# Editing a minibinder against ribosome-binding factor A

The target is ribosome-binding factor A from candidate division TM6 bacterium RIFCSPHIGHO2_12_FULL_32_22.

Target sequence: MSFSRLSDIKRNQKESLIFRVISDLYLQASLEDKNLIGLIPTRASLSSDKSKCFIMFYDPDGLEAFKKKLEILKLYKPSIRAALAKKIKSRYVPDLAFKFDEQFEKEQKIHEILDKVKKEDKF

Starting binder: QISLREFTLLFQALLRRFYAEVEAAAESGGAAAEEEEERLREQLRRLFRQFMRRFRRLQREQAQ

The predicted pose of the binder on its target:
Amino acid sequence: MSFSRLSDIKRNQKESLIFRVISDLYLQASLEDKNLIGLIPTRASLSSDKSKCFIMFYDPDGLEAFKKKLEILKLYKPSIRAALAKKIKSRYVPDLAFKFDEQFEKEQKIHEILDKVKKEDKF
Amino acid sequence: QISLREFTLLFQALLRRFYAEVEAAAESGGAAAEEEEERLREQLRRLFRQFMRRFRRLQREQAQ
């Protein structure tokens, strides 16, 4: 196993942990604050130096709806980062950036088209 | 077996229904409406906690 492959495994493990913790925190907040509902965390991606983590969200209501909810998410960002710091037990806690997952949205639209074609074929 | 993403989609749909019902019940008001709201919210908390406990357990087992 090369050093590059070991580094990729460790990066993927940290991204997975951050994603699970952030998904947990977001869903808890949405249960207590109706202004945060409707987002789907899809993945977490660390920058190359691991100083920043991009948390990707899908919004079924589209990008403009996400932008409005993003303003509310920004108010929660310090609390989310503090809670993340407690859970990951690392001396380096990445800065968080919340982004719309355009690729996931495209994939959802493709799945809808394929499902419609399958139903038509059965008739 | 449901993924975290799939569960999140379902849970957000349940939250939308919950808040719609809360808003509708607020028009009639009263302590009974507030008690029912808290009961439903607690049910959603329990569902969320049960799923996350199971999901974290499965992730640990796969990592071993």
């Amino acid at each position: 196993m090369s050093f590059s492959r070991l580094s990729d495994i460790k990066r993927n493990q940290k991204e997975s942990l951050i994603f699970r913790v952030i998904s947990d925190l977001y869903l808890q907040a949405s249960l207590e604050d109706k202004n945060l509902i409707g987002l789907i965390p899809t993945r977490a991606s660390l920058s190359s130096d691991k100083s920043k983590c991009f948390i990707m969200f899908y919004d079924p209501d589209g990008l403009e709806a996400f932008k409005k909810k993003l303003e509310i998410l920004k108010l929660y960002k310090p609390s989310i980062r503090a809670a993340l710091a407690k859970k990951i037990k690392s001396r380096y806690v990445p800065d968080l950036a919340f982004k719309f997952d355009e690729q996931f949205e495209k994939e959802q639209k493709i799945h809808e088209i394929l499902d419609k074609v399958k139903k038509e074929d059965k008739f | 077996q449901i993924s975290l993403r799939e569960f999140t989609l379902l849970f957000q749909a349940l939250l939308r229904r919950f808040y719609a019902e809360v808003e509708a019940a607020a028009e009639s008001g009263g302590a009974a409406a507030e008690e029912e709201e808290e009961r439903l919210r607690e049910q959603l908390r329990r569902l969320f906690r049960q799923f996350m406990r199971r999901f974290r357990r499965l992730q640990r087992e796969q990592a071993q």

Every structure and binding outcome here comes from computation, not experiment.

## The binder's two helices

Round 1. Should p.Thr8Asn/p.Tyr19Leu/p.Arg41Trp/p.Arg45Ser be made in the binder, recognition of the target is predicted to improve. On helix 1, Asn8 trades threonine's packing against target Leu27 and Ile40 for hydrogen bonds to target Ser23 and the Pro41 backbone, a job that suits an amide. Leu19 still touches target Lys34 and Ile37 but loses tyrosine's hydrogen bonds.

On helix 2, Trp41 keeps a hydrogen bond to the target Leu31 backbone and lies against target Ile37, while Ser45 gives up a salt bridge to target Glu32. No single edit can take the credit, and all four carry forward.

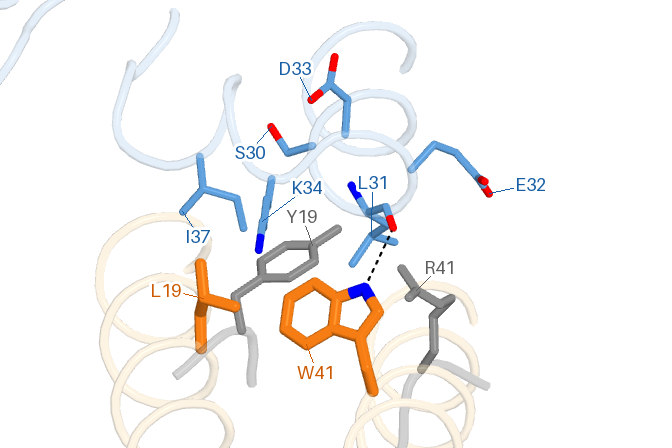
The p.Tyr19Leu/p.Arg41Trp edits near target Leu31, Lys34 and Ile37, with old side chains gray, new ones orange and target residues blue. Dashes in these pictures mark polar contacts in a single prediction; only those that persist from model to model count as bonds in the text.

Round 2. Change: p.Leu15His/p.Arg16Leu/p.Arg56Met. Predicted effect on the binder's hold: far looser than in the best design so far. The variant has no reliable placement, so only the old contacts offer clues. Leu15 sits against target Ser30, Leu31 and Ile37, a mostly greasy patch that may disfavor histidine. Neutral side chains also cannot replace the salt bridges from Arg16 to target Asp61 and Arg56 to target Asp24.

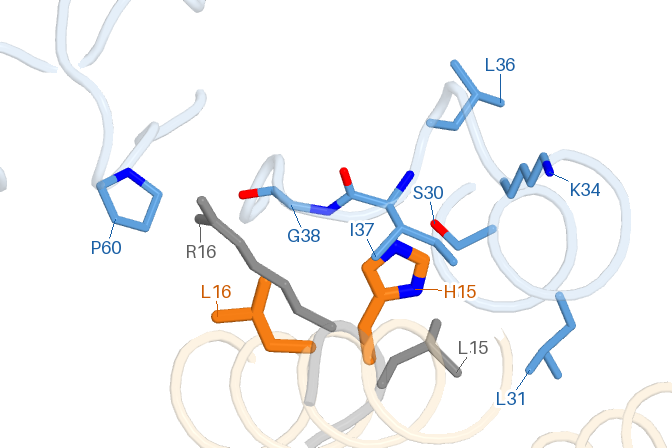
The p.Leu15His/p.Arg16Leu edits, overlaid on the earlier pose, near target Leu31 and Ile37.

Round 3. Here is the call for p.Leu4Tyr/p.Leu9Met: predicted binding is up. Tyr4 covers target Phe19, Arg20 and Ser23, as leucine does. Met9 keeps target Ile40 and exchanges target Tyr58 for Phe104, perhaps because its flexible, nonpolar chain fits better there. The two effects cannot be separated. Both edits join the best design so far.

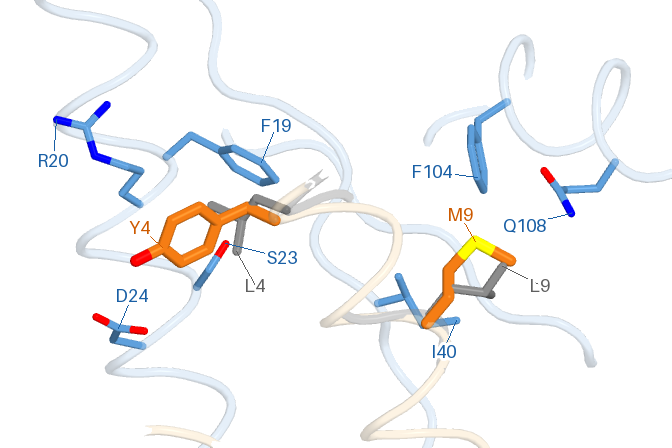
The p.Leu4Tyr/p.Leu9Met edits beside target Phe19, Arg20, Ile40 and Phe104.

## Around target Ser23, Leu27 and Leu31

Round 4. Should p.Asn8Thr/p.Phe48Ile be made, recognition is expected to deteriorate sharply. No convincing complex emerges. The shorter threonine probably misses Asn8's hydrogen bonds to target Ser23 and Pro41, while isoleucine offers target Leu31 a smaller, branched surface in place of Phe48's ring. Either could be responsible.

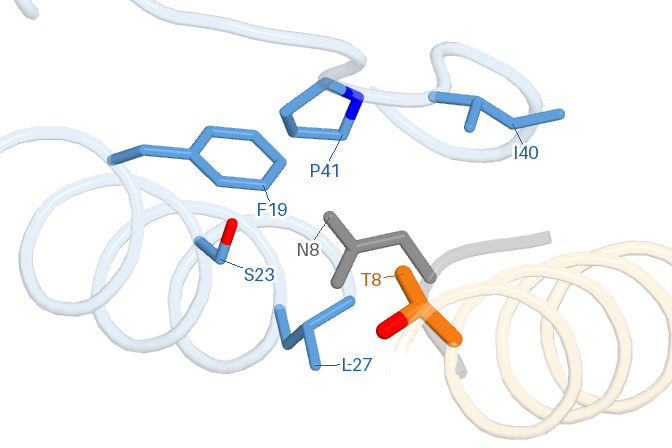
The p.Asn8Thr edit, overlaid on the earlier pose, near target Ser23 and Pro41.

Round 5. Change: p.Arg5Gln/p.Met9Tyr/p.Phe11Tyr/p.Gln12Asn. Modelled effect on the hold: much looser. The binder's position becomes uncertain. Gln12 hydrogen-bonds to target Ser30 and the Gly38 backbone, which asparagine may be too short to reach. The other edits bring a hydroxyl toward target Leu27 and Leu31 at position 11, and reshape both residues that meet target Phe104.

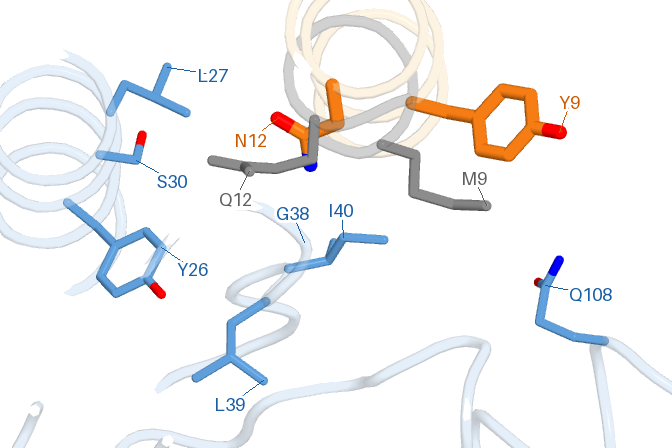
The p.Met9Tyr/p.Gln12Asn edits, overlaid on the earlier pose, near target Ser30, Gly38 and Ile40.

Round 6. The call for p.Tyr4Val/p.Phe48Ile/p.Met52Phe: computed binding is far down. There is no dependable arrangement to inspect. In the best design so far, Met52 lies along target Asp24, Leu27 and Gln28, and a rigid ring may follow that helix less well. Positions 4 and 48 lose their aromatic rings at the same time.

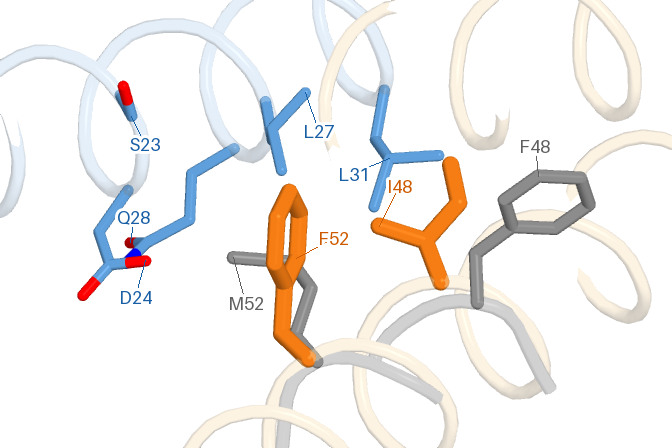
The p.Phe48Ile/p.Met52Phe edits, overlaid on the earlier pose, near target Asp24, Leu27 and Leu31.

Round 7. With p.Tyr4Leu/p.Phe7Leu/p.Phe48Ile/p.Met52Phe, recognition is predicted to deteriorate severely. Again the binder finds no clear seat. The helix 2 pair shared with round 6 is a natural suspect, although shrinking Phe7 could also weaken packing against target Leu27.

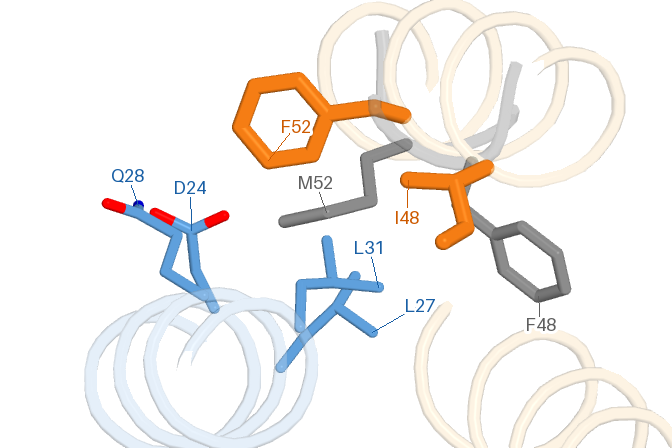
The p.Phe48Ile/p.Met52Phe edits facing target Leu27, Gln28 and Leu31.

Round 8. Change: p.Asn8Thr/p.Trp41Arg/p.Arg56Asp. Expected effect on the hold: far looser. The new contacts cannot be trusted, but aspartate puts a negative charge where Arg56 pairs with target Asp24, so repulsion is plausible. Asn8's amide also goes, as does the Trp41 ring that now rests on target Lys34 and Ile37.

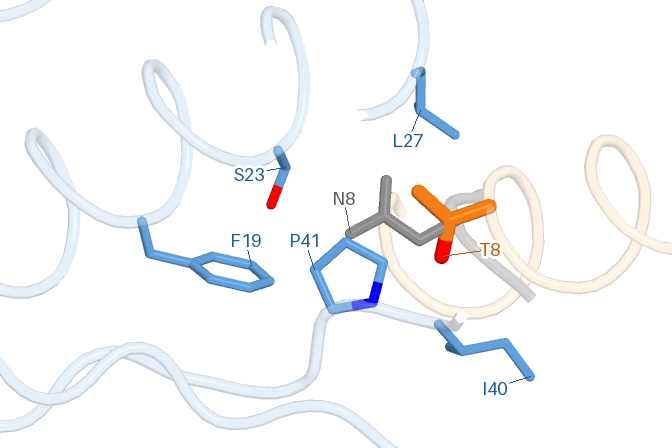
The p.Asn8Thr edit among target Ser23, Leu27, Ile40 and Pro41.

Round 9. Here is the call for p.Phe11Leu/p.Ser45Arg/p.Met52Phe: modelled binding is down. Leu11 keeps target Leu27 but no longer reaches target Leu31, and Phe52 loses target Gln28. Arg45 gains a salt bridge to target Glu32 and a hydrogen bond to the target Leu31 backbone. The lost packing seems to outweigh those polar gains.

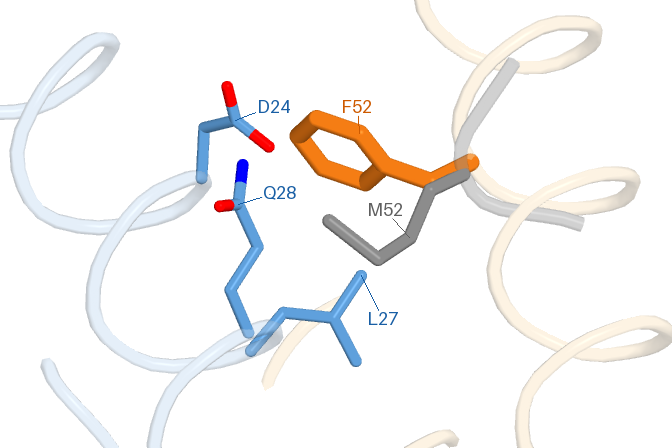
The p.Met52Phe edit against target Asp24, Leu27 and Gln28.

## The two ends of the interface

Round 10. Should p.Arg5Ile/p.Leu19Trp be made, predicted recognition deteriorates greatly. The model cannot place this variant with any certainty. Arg5 stretches across target Phe19, Thr42 and Phe104, while Leu19 touches target Lys34 at the opposite end. With one shortened and the other enlarged, the cause stays ambiguous.

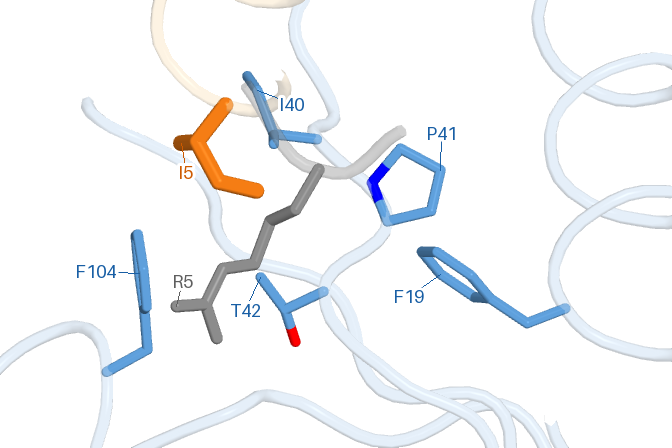
The p.Arg5Ile edit near target Phe19, Thr42 and Phe104.

Round 11. Change: p.Arg5Ile/p.Met52Phe. Computed effect on the hold: looser. Both new side chains touch the same target residues as the old ones, so the contacts do not explain the drop. Ile5 is at least compatible with a defined complex, which suggests it is not solely responsible for round 10.

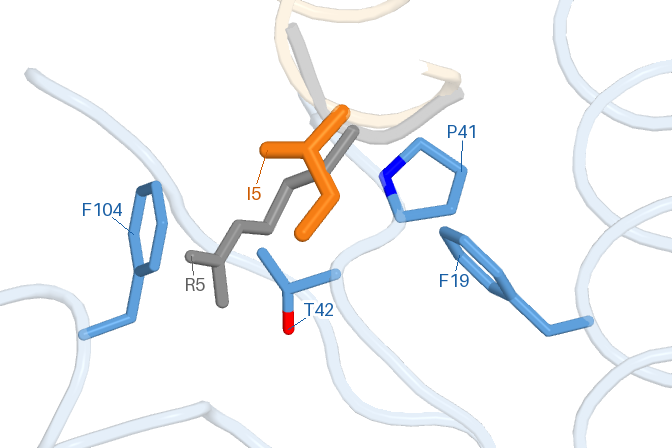
The p.Arg5Ile edit beside target Phe19, Pro41, Thr42 and Phe104.

Round 12. The call for p.Phe7Leu/p.Asn8Thr/p.Leu15Val/p.Leu19Trp: predicted binding is steeply down. The complex is poorly defined. Smaller residues at 7 and 15 may thin the packing over target Leu27, Leu31 and Ile37 just as the hydrogen-bonding amide at 8 disappears. Round 3 still supplies the best design so far.

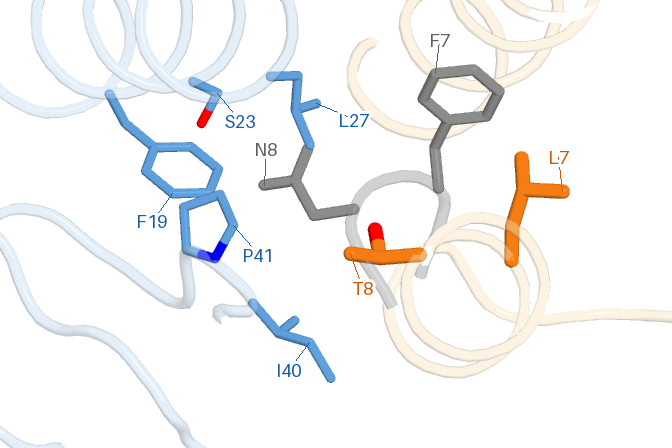
The p.Phe7Leu/p.Asn8Thr edits near target Ser23, Leu27 and Pro41.

Round 13. Should p.Tyr4Val/p.Leu19Trp/p.Ser45Arg be made, recognition is expected to improve. Val4 lets go of target Ser23 but retains target Phe19 and Arg20. The broad Trp19 ring covers target Ile37 as well as Lys34. Where Ser45 only grazes target Leu31, Arg45 hydrogen-bonds to its backbone and pairs with target Glu32.

The added reach at 19 and 45 plausibly helps. Yet each of these edits has also appeared in a losing combination, so a poor result for a group need not condemn every member. All three carry forward.

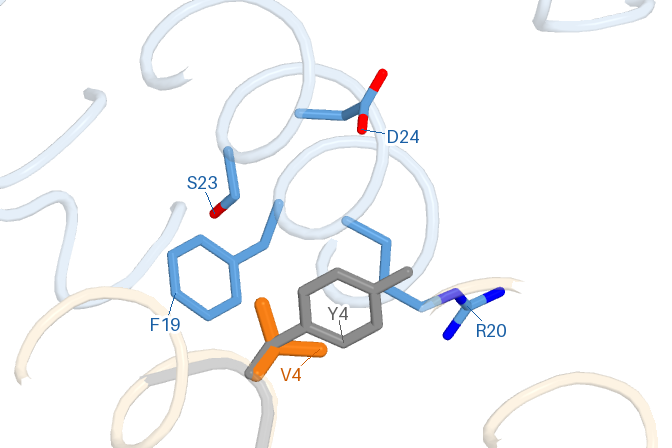
The p.Tyr4Val edit beside target Phe19, Arg20 and Ser23.

## The hydrophobic center and its charged border

Round 14. Change: p.Val4Thr/p.Arg5Met/p.Phe11Tyr/p.Leu15Lys. Predicted effect on the hold: much looser than in the best design so far. No trustworthy binding geometry appears. Lysine brings a charge to target Leu31 and Ile37, and positions 4 and 11 bring hydroxyls to mostly nonpolar contacts. Burying such groups without partners is probably costly, though replacing Arg5 may contribute too.

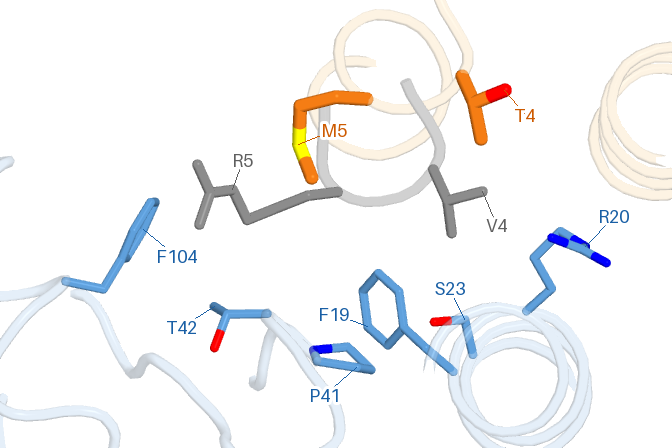
The p.Val4Thr/p.Arg5Met edits, overlaid on the earlier pose, near target Phe19, Arg20 and Phe104.

Round 15. Here is the call for p.Asn8Thr/p.Leu15Val/p.Met52Phe: computed binding is far down. As in every round that restores Thr8, the placement is unreliable. That points toward Asn8's hydrogen bonds, but the starting design does dock with threonine, and these edits may also disturb packing around target Leu27 and Leu31.

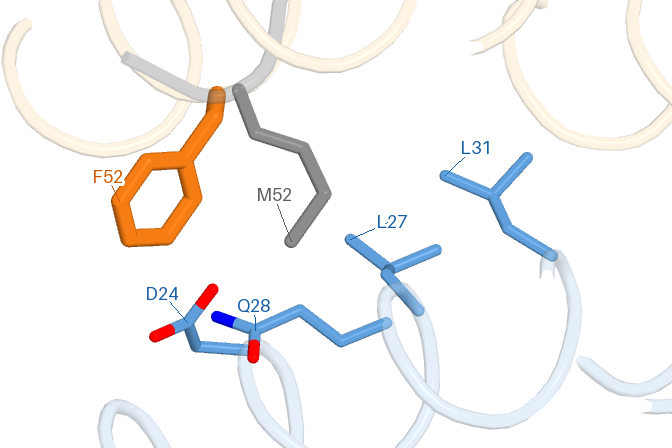
The p.Met52Phe edit near target Asp24, Leu27 and Gln28.

Round 16. With p.Arg5Ile/p.Trp41Arg/p.Phe48Ile, modelled recognition deteriorates sharply. Ile5 keeps target Thr42 and Phe104 but loses target Phe19. Arg41 finds no lasting partner in place of tryptophan's contact with target Leu31, which Ile48 still touches. The unedited Val4 and Phe7 lose their contacts too, suggesting that the start of helix 1 shifts.

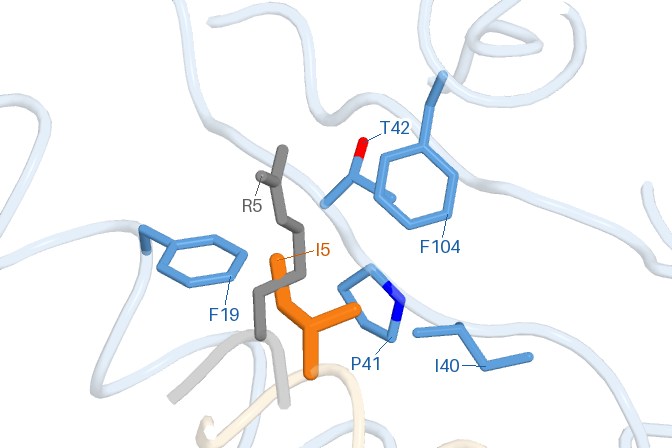
The p.Arg5Ile edit among target Phe19, Ile40, Thr42 and Phe104.

Round 17. Change: p.Val4Met/p.Leu15Val/p.Trp41Arg/p.Arg56Glu. Expected effect on the hold: far looser. Met4 and Val15 keep their predecessors' partners, and Arg41 even adds bonds to target Glu32 and the Leu31 backbone. Glu56, however, loses the salt bridge to target Asp24 and rests against target Arg20. That charge reversal is a plausible cause, alongside Arg5 leaving target Phe19 and Phe7 leaving target Leu27.

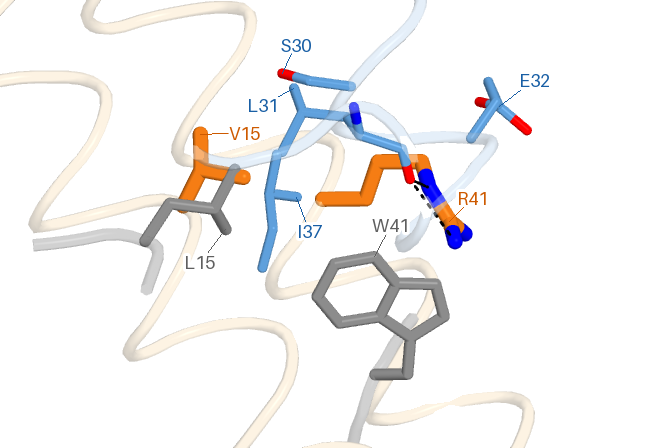
The p.Leu15Val/p.Trp41Arg edits around target Leu31, Glu32 and Ile37.

Round 18. The call for p.Trp41Arg/p.Phe48Ile/p.Met52Phe: predicted binding is down heavily. Arg41 fails to settle on the target, Ile48 meets target Leu31 with a smaller side chain, and Phe52 misses target Gln28. All three are on helix 2, so its nonpolar packing appears to matter even with the helix 1 sequence intact.

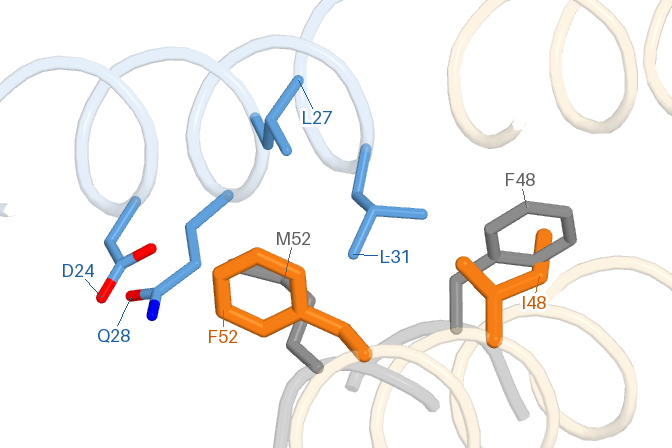
The p.Phe48Ile/p.Met52Phe edits along target Asp24, Leu27, Gln28 and Leu31.

Round 19. Should p.Arg5Ser/p.Asn8Ile/p.Arg45Trp/p.Arg49Ile be made, recognition is predicted to deteriorate greatly. Little Ser5 reaches only target Phe104. Ile8 sits against target Leu27, Ile40 and Pro41 but cannot make asparagine's hydrogen bonds. Trp45 touches target Leu31 and Ile49 has no stable partner, so neither pairs with target Glu32 as the arginines do. Extra grease seems a poor substitute for these polar contacts.

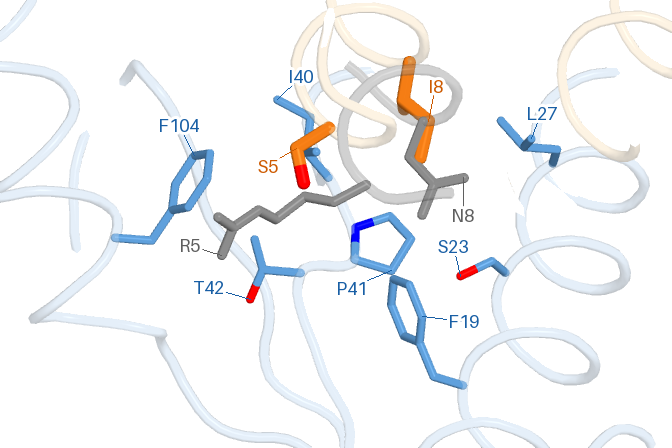
The p.Arg5Ser/p.Asn8Ile edits near target Ser23, Pro41 and Phe104.

## The whole binding face

The best design overall comes from round 13 and is predicted to bind far better than the start, with a confidently modelled interface. It carries p.Leu4Val/p.Thr8Asn/p.Leu9Met/p.Tyr19Trp/p.Arg41Trp, with position 45 back at its original arginine.

Final binder: QISVREFNMLFQALLRRFWAEVEAAAESGGAAAEEEEERLWEQLRRLFRQFMRRFRRLQREQAQ

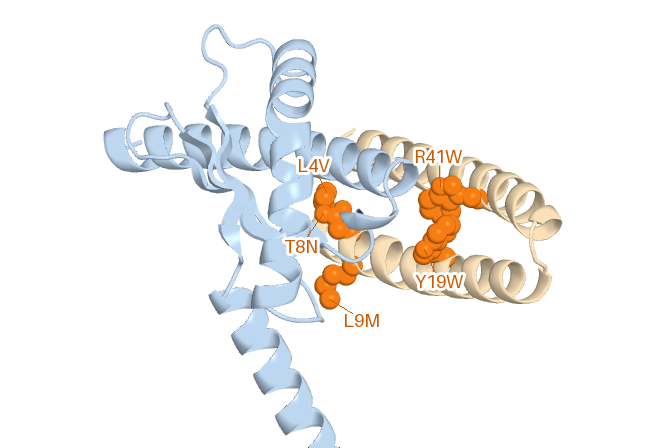
The final complex, with the target pale blue, the binder pale orange and side chains that differ from the start as orange spheres.

The predictions favor a nonpolar center over target Leu27, Leu31 and Ile37, supplied by binder Phe7, Phe11, Leu15, Phe48 and a flexible Met52, with Trp19 and Trp41 at one end. At the other end, they favor long side chains, Arg5 and Met9, against target Phe104. Binder position 4 looks more tolerant, since leucine, tyrosine and valine all appear in improved designs.

They also favor matched polar groups: the Asn8 amide for target Ser23 and Pro41, and the Gln12 amide for target Ser30 and Gly38. Arginines meet the acidic border, with binder position 16 at target Asp61, 45 and 49 at target Glu32, and 56 at target Asp24.

The predictions disfavor combinations that shrink the central side chains or make them polar, replace Arg5, Asn8 or Trp41, put phenylalanine at 52, or put an acid at 56. Because every round changes several residues, each of these single-position preferences remains an inference.